# Side-chain changes in a minibinder designed against chorismate mutase

The target is chorismate mutase from Bacillota.

Target sequence: MRGVRGAITVEEDRKEAIWSAAATLVETMLRENGIAPETIGAAIFSATEDLVSAFPSAGVRARVDGFDAVPLFDARQLAIEGSLPHCIRVLLLVDTEKGQKDIRHIYLGGAAKLRPDLAGA

Starting binder sequence: SMPMEENMMLNFEYFYEMHADEIAGMSMDEVMSKFMDMYGHDYKMDEEIYNRMKARFSAYMEAQRQ

Computed backbone of the complex, before any changes:
Amino acid sequence: MRGVRGAITVEEDRKEAIWSAAATLVETMLRENGIAPETIGAAIFSATEDLVSAFPSAGVRARVDGFDAVPLFDARQLAIEGSLPHCIRVLLLVDTEKGQKDIRHIYLGGAAKLRPDLAGA
Amino acid sequence: SMPMEENMMLNFEYFYEMHADEIAGMSMDEVMSKFMDMYGHDYKMDEEIYNRMKARFSAYMEAQRQ
Repeated sequence: MRGVRGAITVEEDRKEAIWSAAATLVETMLRENGIAPETIGAAIFSATEDLVSAFPSAGVRARVDGFDAVPLFDARQLAIEGSLPHCIRVLLLVDTEKGQKDIRHIYLGGAAKLRPDLAGA
Repeated sequence: SMPMEENMMLNFEYFYEMHADEIAGMSMDEVMSKFMDMYGHDYKMDEEIYNRMKARFSAYMEAQRQ
């Protein structure tokens, strides 16, 4: 089992914006890692406190093929001073033979600053 | 870990999805300026990388119109 991380910023707190961002992030995570939804044990979402208009997981279930049977969970992101606002984060738990270094974690919008290769500078 | 230019390309695809109508009438220099204003500080840019990504973004936009 491997964890696949993703993060995306949403331009405004509105259902369509939240759903579109969550679906785009998850579709990108699947495509870039070659993941079939059948192999996903769980999908865990968090949203920052400034995103209250919709459940990100509901957008994924509605728009990403194959998610009807995937267990989904939404959490509130910790409100840490100075942290990235308007942000949805996703963790996929995936059955895969890929090594931990071969997993491509996805960071879109303003979440590009969260890339692991920037953290150690 | 994803190379910077591949991440930038994926981020441009997201940007295009959100702003397609607004940028349809822009020159590529204007599109690049808008993209870099929103996200560019998160990337280590030099002139070579900038020109390479501008070409990739232009090709992507052209493909979406067909």

All structures and effects on binding described here are computational predictions rather than measurements.

## N7→F/Y43→M

The predicted affinity of the N7→F/Y43→M variant sinks far below that of the starting design, which serves as the template. Binder N7, in the first helix, hydrogen-bonds to the backbone of target Y107 and rests against target R115, while binder Y43 only grazes target A112 and R115. The variant cannot be placed reliably on the target. Phenylalanine's inability to form the asparagine's bond is a plausible cause, although the two changes are not separated.

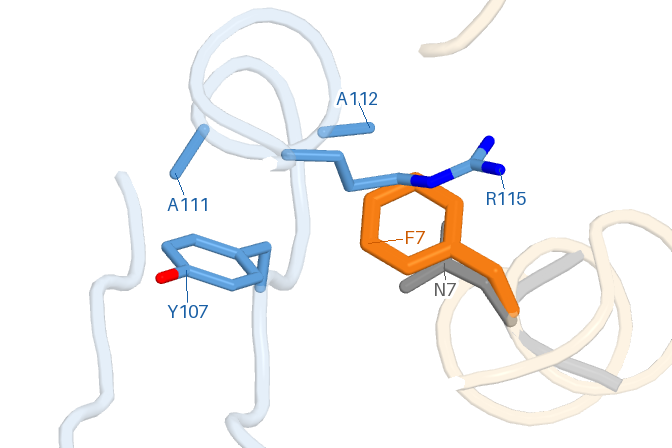
N7→F overlaid on the template's pose near target Y107, A112 and R115, with the old side chain in gray, the new one in orange and target residues in blue. These views use one predicted model apiece and draw its polar contacts as dashes; the text goes by what most predictions agree on, which may be fewer bonds.

## N7→M

For the N7→M variant, we would expect weaker binding than the template's. Methionine lies against target Y107 but gives up the backbone hydrogen bond and the contact with target R115. Binder N11 also loses its packing against target G109, as does binder D42 against target A112. The asparagine's amide therefore seems to position the helix in a way that nonpolar contact cannot.

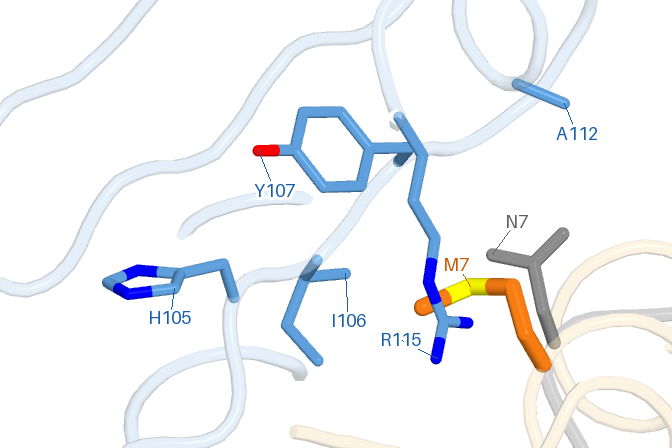
N7→M with target H105, I106, Y107, A112 and R115.

## N11→V/D42→Q

The N11→V/D42→Q variant's computed affinity appears much lower than the template's, and no dependable bound structure emerges. In the template, binder N11 sits against target L108 and G109 and hydrogen-bonds to the latter's backbone, while binder D42, in the second helix, meets target A112 and K113. Valine has no polar side-chain group and is less suited to helices than many nonpolar residues, but either change may contribute.

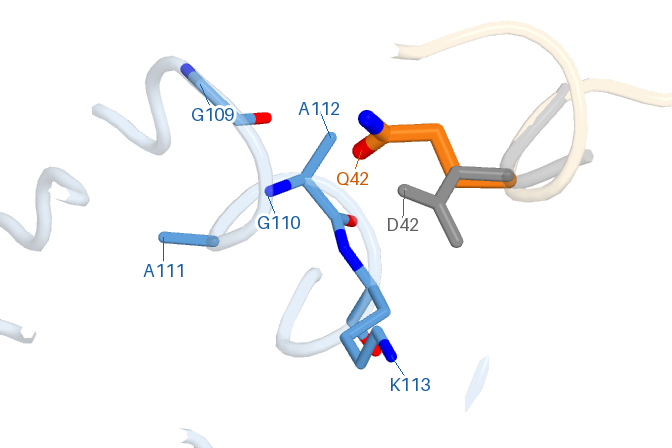
D42→Q superimposed on the template's pose, beside target G109 through K113.

## P3→I/Y14→K

Predicted binding by the P3→I/Y14→K variant trails the template's by a wide margin. Binder P3 only brushes target R115, whereas binder Y14 nestles among target I8, T24, L108 and G109 and hydrogen-bonds to the backbone of target T9. The variant's placement is uncertain. A charged lysine in this largely nonpolar site looks the likelier problem, though it is not tested alone.

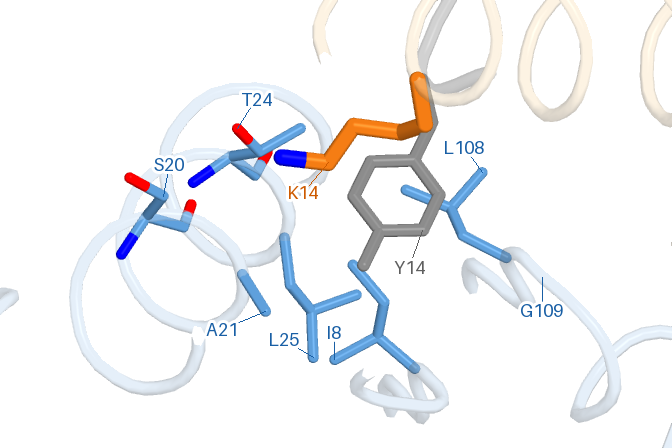
Y14→K overlaid on the template's pose, among target I8, A21, T24, L108 and G109.

## N11→F

Given N11→F, the model expects greatly diminished binding and finds no convincing arrangement of the complex. This single change isolates binder position 11. The ring cannot reproduce the asparagine's hydrogen bond to the backbone of target G109, and is probably too large for the space beside target L108.

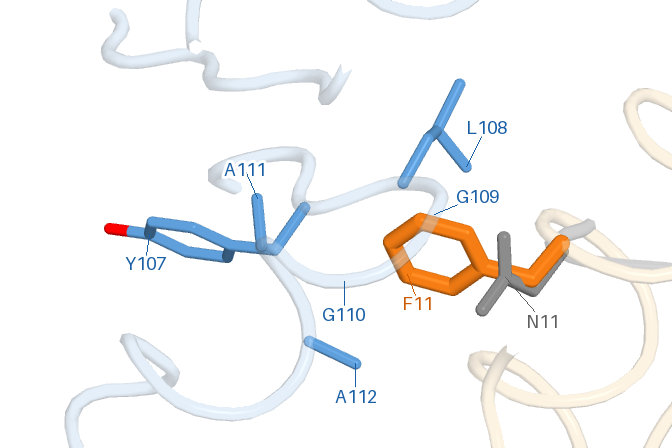
N11→F superimposed on the template's pose, beside target Y107 through A112.

## D42→G

D42→G deserves attention because it is predicted to impair binding. The aspartate packs against target A112 and K113, which glycine scarcely reaches. The binder also shifts on the target, and its Y39 loses contact with target G110. A side chain here seems to help seat the second helix, which glycine's flexibility may also loosen.

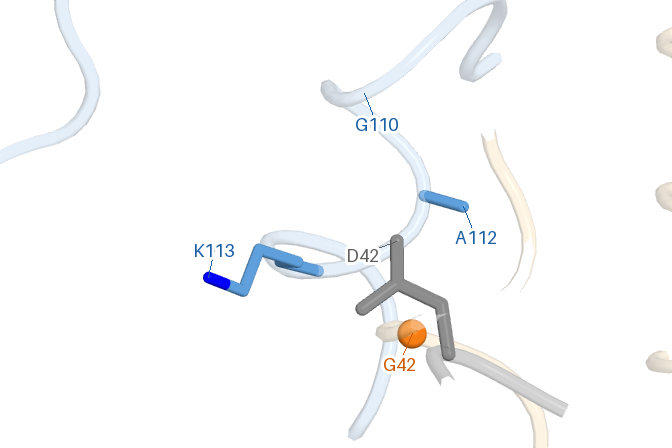
D42→G with target G110, A112 and K113.

## E6→H

The E6→H variant's modelled affinity rises above the template's. The glutamate, in the binder's first helix, makes no lasting contact, whereas histidine hydrogen-bonds to target E32 and R104. Its ring can both donate and accept hydrogen bonds, which may suit this mixed-charge patch, and removing a negative charge near target E32 may also help. This variant becomes the template.

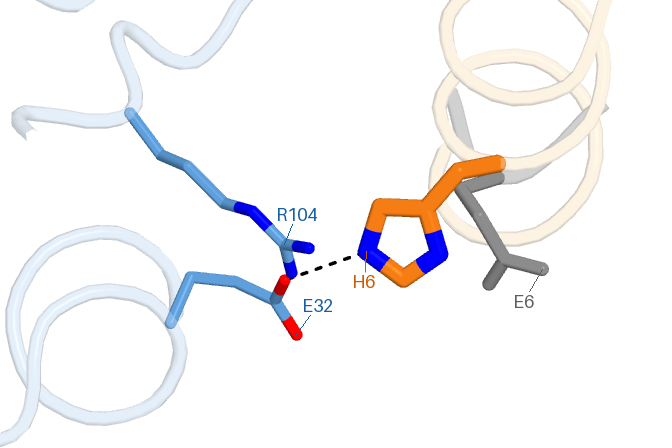
E6→H with target E32 and R104.

## P3→R/Y14→F

For P3→R/Y14→F, we would expect binding to be much weaker than the template's. Binder F14 still meets target I8 and G109, but loses the contact with target L108 and, lacking a hydroxyl, the bond to the backbone of target T9. Binder R3 reaches target L118 while bringing its positive charge close to target R104. Both the missing bond and the repulsion could contribute.

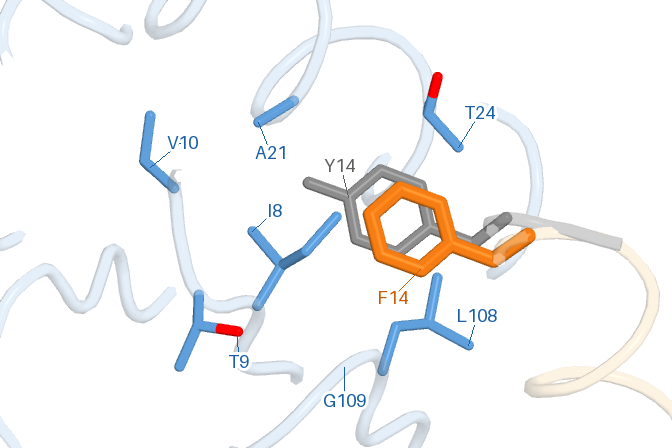
Y14→F with target I8, T9, T24, L108 and G109.

## M4→V/Y39→N

The M4→V/Y39→N variant's predicted affinity appears far lower than the template's. Binder V4, Y43 and K44 gain contacts along target L118 to G120, near the chain's end. However, binder N39 hardly reaches target G109 and G110, which the tyrosine covers, and binder N7 and D42 lose their packing against target R115 and A112, respectively. Contacts with the target's tail apparently do not offset these losses, whichever change is responsible.

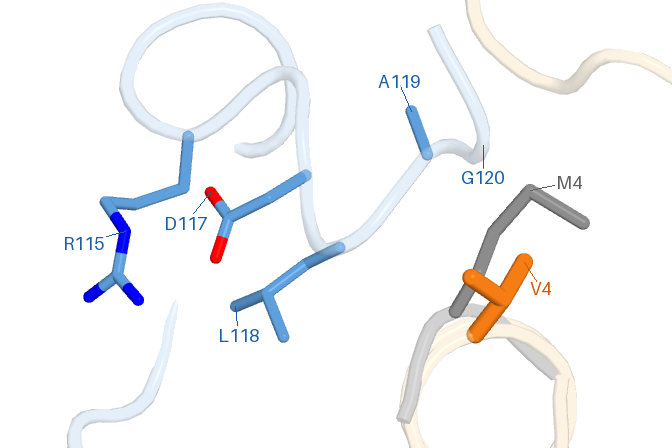
M4→V with target R115 and D117 through G120.

## N7→Y/L10→R

Computed binding by the N7→Y/L10→R variant falls far short of the template's, with no trustworthy bound structure. Tyrosine replaces the small amide that bonds to the backbone of target Y107, and arginine replaces a leucine lying against target T28 and E32. Either larger side chain might crowd the first helix away from the target, but their effects cannot be separated.

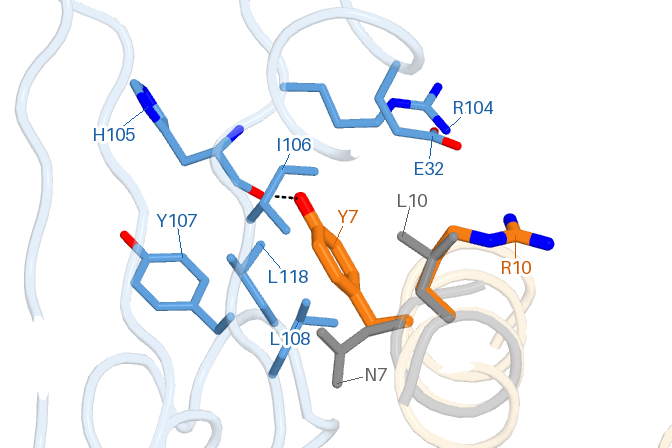
N7→Y/L10→R with target E32, R104 through L108, and L118.

## N11→M

Given N11→M, binding is expected to be sharply reduced, and the binder's position is unresolved. Methionine is flexible and favors helices, yet its side chain cannot replace the asparagine's bond to the backbone of target G109. Together with the phenylalanine and valine variants, this suggests that binder position 11 needs a compact polar group.

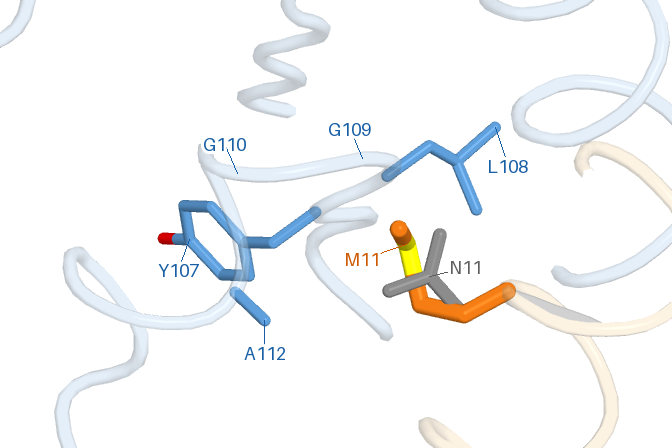
N11→M overlaid on the template's pose, near target Y107 through G110 and A112.

## E17→R/M18→N

E17→R/M18→N is of interest because it improves predicted binding. Binder R17 keeps the glutamate's hydrogen bond to target T24 and adds a salt bridge to target E27. Binder N18 retains the methionine's contact with target E11 and also hydrogen-bonds to it. Binder H19 now packs against that glutamate too, although binder Y14 loses contact with target L108. Hydrogen-bond donors plausibly suit this acidic surface, but neither change can be credited alone. Both enter the template.

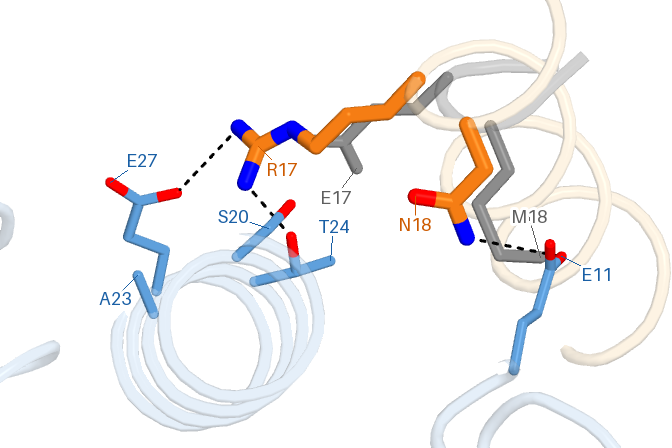
E17→R/M18→N with target E11, S20, A23, T24 and E27.

## N7→M/Y39→F

The N7→M/Y39→F variant's predicted affinity drops far below the template's. Binder M7 trades the backbone hydrogen bond for packing against target I106 and Y107, and binder N11 again loses its packing against target G109. Binder F39 keeps contact with target G109 but not G110. The penalty exceeds that of N7→M alone, hinting at a role for the tyrosine hydroxyl, although the templates differ.

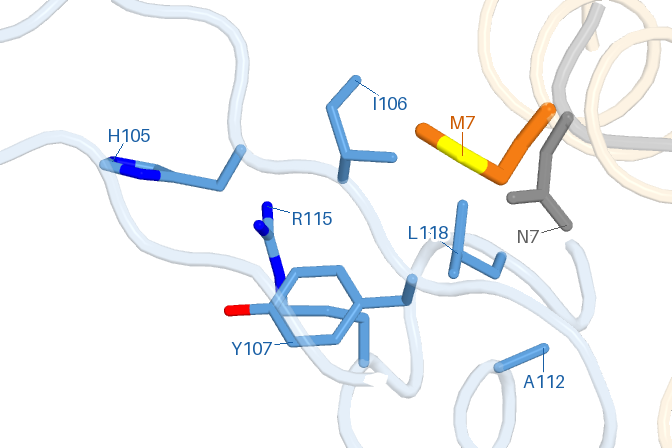
N7→M with target H105 through Y107, A112, R115 and L118.

## P3→S/H19→F

For the P3→S/H19→F variant, we would expect binding weaker than the template's. Serine, like proline, only skims target R115. Binder F19 stays against target E11 but lacks the histidine's hydrogen bond to it, and the salt bridges from binder E13 and R17 to target R31 and E27 disappear. New contacts, including a bond from binder Y39 to target E11, do not seem to compensate.

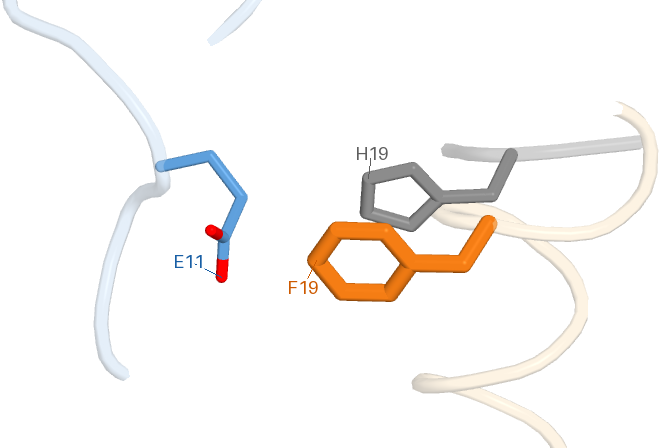
H19→F with target E11.

## P3→S/D42→L

The P3→S/D42→L variant's computed affinity appears higher than the template's. In this template, binder D42 packs only against target K113. Leucine extends that contact to target G110 and A112, and a backbone hydrogen bond forms with target R115, although binder Y39 loses contact with target G110. Binder S3 makes no persistent contact, so the leucine's broader nonpolar surface is the likelier, though unisolated, explanation. Both changes are carried forward.

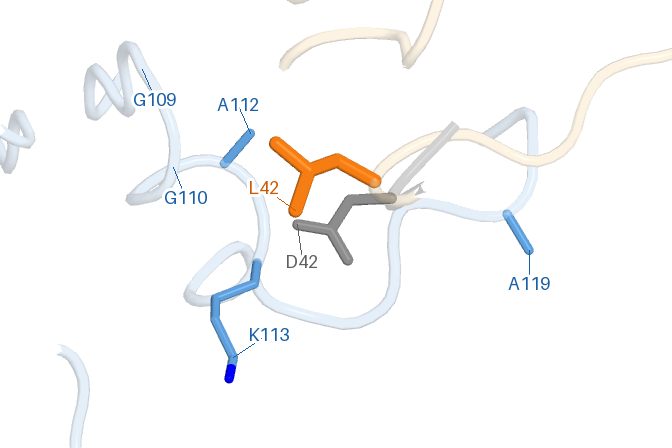
D42→L with target G109, G110, A112, K113 and A119.

## R17→M

Predicted binding by the R17→M variant resembles the template's. Methionine only grazes target S20 and T24, giving up the arginine's hydrogen bond to target T24 and salt bridge to target E27. The bridge from binder E13 to target R31 also goes. These losses do not explain the level outcome, which suggests that the earlier gain may owe more to binder N18 or to the removal of binder E17. The template keeps arginine.

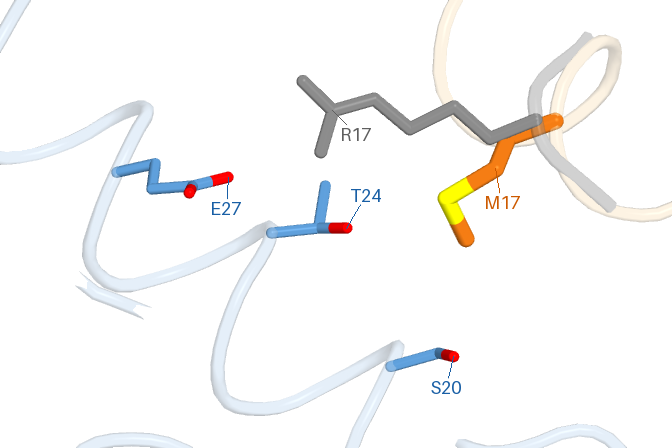
R17→M with target S20, T24 and E27.

## N7→D/Y14→F

Given N7→D/Y14→F, the model expects much poorer binding. Binder D7 forms salt bridges with target R104 and R115 but no longer bonds to the backbone of target Y107, while binder F14 loses the bond to the backbone of target T9. Hydrogen bonds from binder R17 and N18 to target T24 and E11 also vanish. In this combination, charge pairing seems a poor substitute for precisely placed donors.

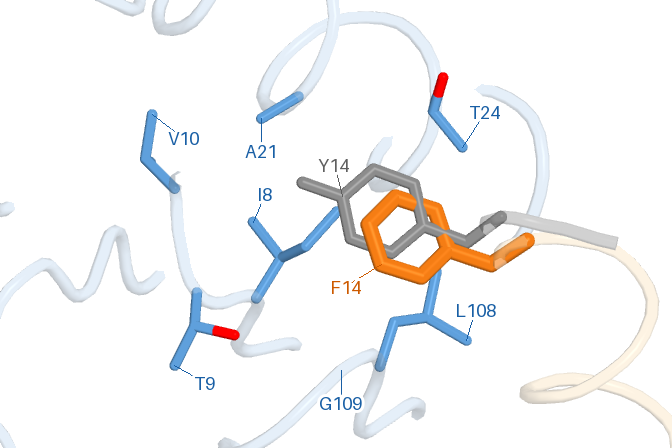
Y14→F with target I8, T9, A21, T24, L108 and G109.

## S1→M/H19→F

S1→M/H19→F is informative because it weakens predicted binding. Where serine lightly touches target K101, binder M1 forms a main-chain hydrogen bond with it and also meets target D117. Binder F19 again cannot hydrogen-bond to target E11, and binder N18 loses its hold on that residue as well. Both variants containing H19→F fare worse, pointing to a preference for a polar side chain there, though neither tests it alone.

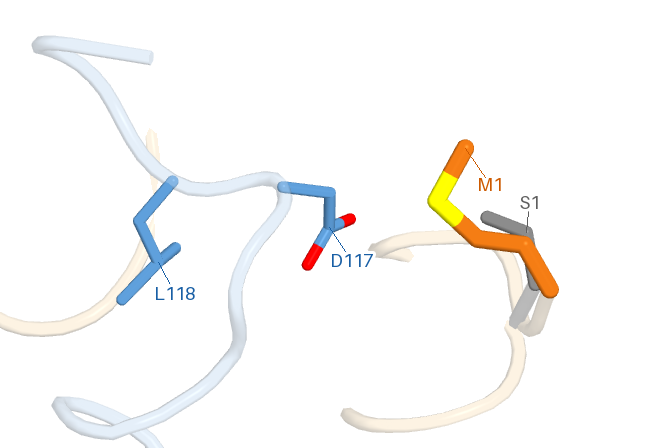
S1→M with target D117 and L118.

## S1→W/M2→L

The S1→W/M2→L variant's modelled affinity falls below the template's. Binder W1 exchanges the serine's glancing contact with target K101 for packing against target R115, and binder L2 meets target R104 as methionine does. Binder H6 loses its packing against target E32, which may contribute, but the contacts offer no clear explanation.

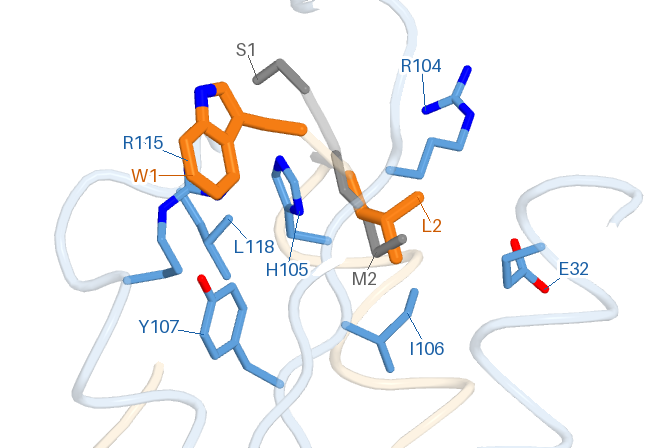
S1→W/M2→L with target E32, R104 through Y107, R115 and L118.

## P3→S/E6→H/E17→R/M18→N/D42→L and the target's preferences

The best design of the series carries P3→S/E6→H/E17→R/M18→N/D42→L. It is predicted to bind far better than the starting design, and its interface is modelled with confidence.

Final binder sequence: SMSMEHNMMLNFEYFYRNHADEIAGMSMDEVMSKFMDMYGHLYKMDEEIYNRMKARFSAYMEAQRQ

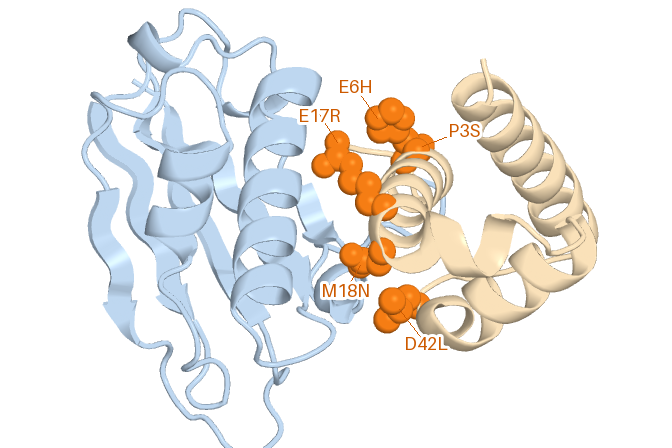
The whole final complex, with the target in pale blue, the binder in pale orange and side chains that differ from the start as orange spheres.

Above all, the predictions favor a first helix whose side chains hydrogen-bond to the target's backbone: binder N7 to target Y107, binder N11 to target G109, and binder Y14 to target T9. Single changes support a small amide at positions 7 and 11. The case for a hydroxyl-bearing ring at position 14 rests on paired changes.

Around this core, they favor histidine at binder position 6 facing target E32, and polar donors at binder positions 18 and 19 facing target E11. Binder position 17 accepts arginine or methionine about equally. Paired changes also support packing by binder L10 against target T28 and E32, by binder Y39 against target G109, and by binder L42 against target G110, A112 and K113.

The predictions disfavor nonpolar or bulky replacements at binder positions 7 and 11, loss of the tyrosine at 14, phenylalanine at 19 and glycine at 42. Added salt bridges or contacts near the chain ends do not rescue predicted binding in variants that give up the core's bonds to the target backbone.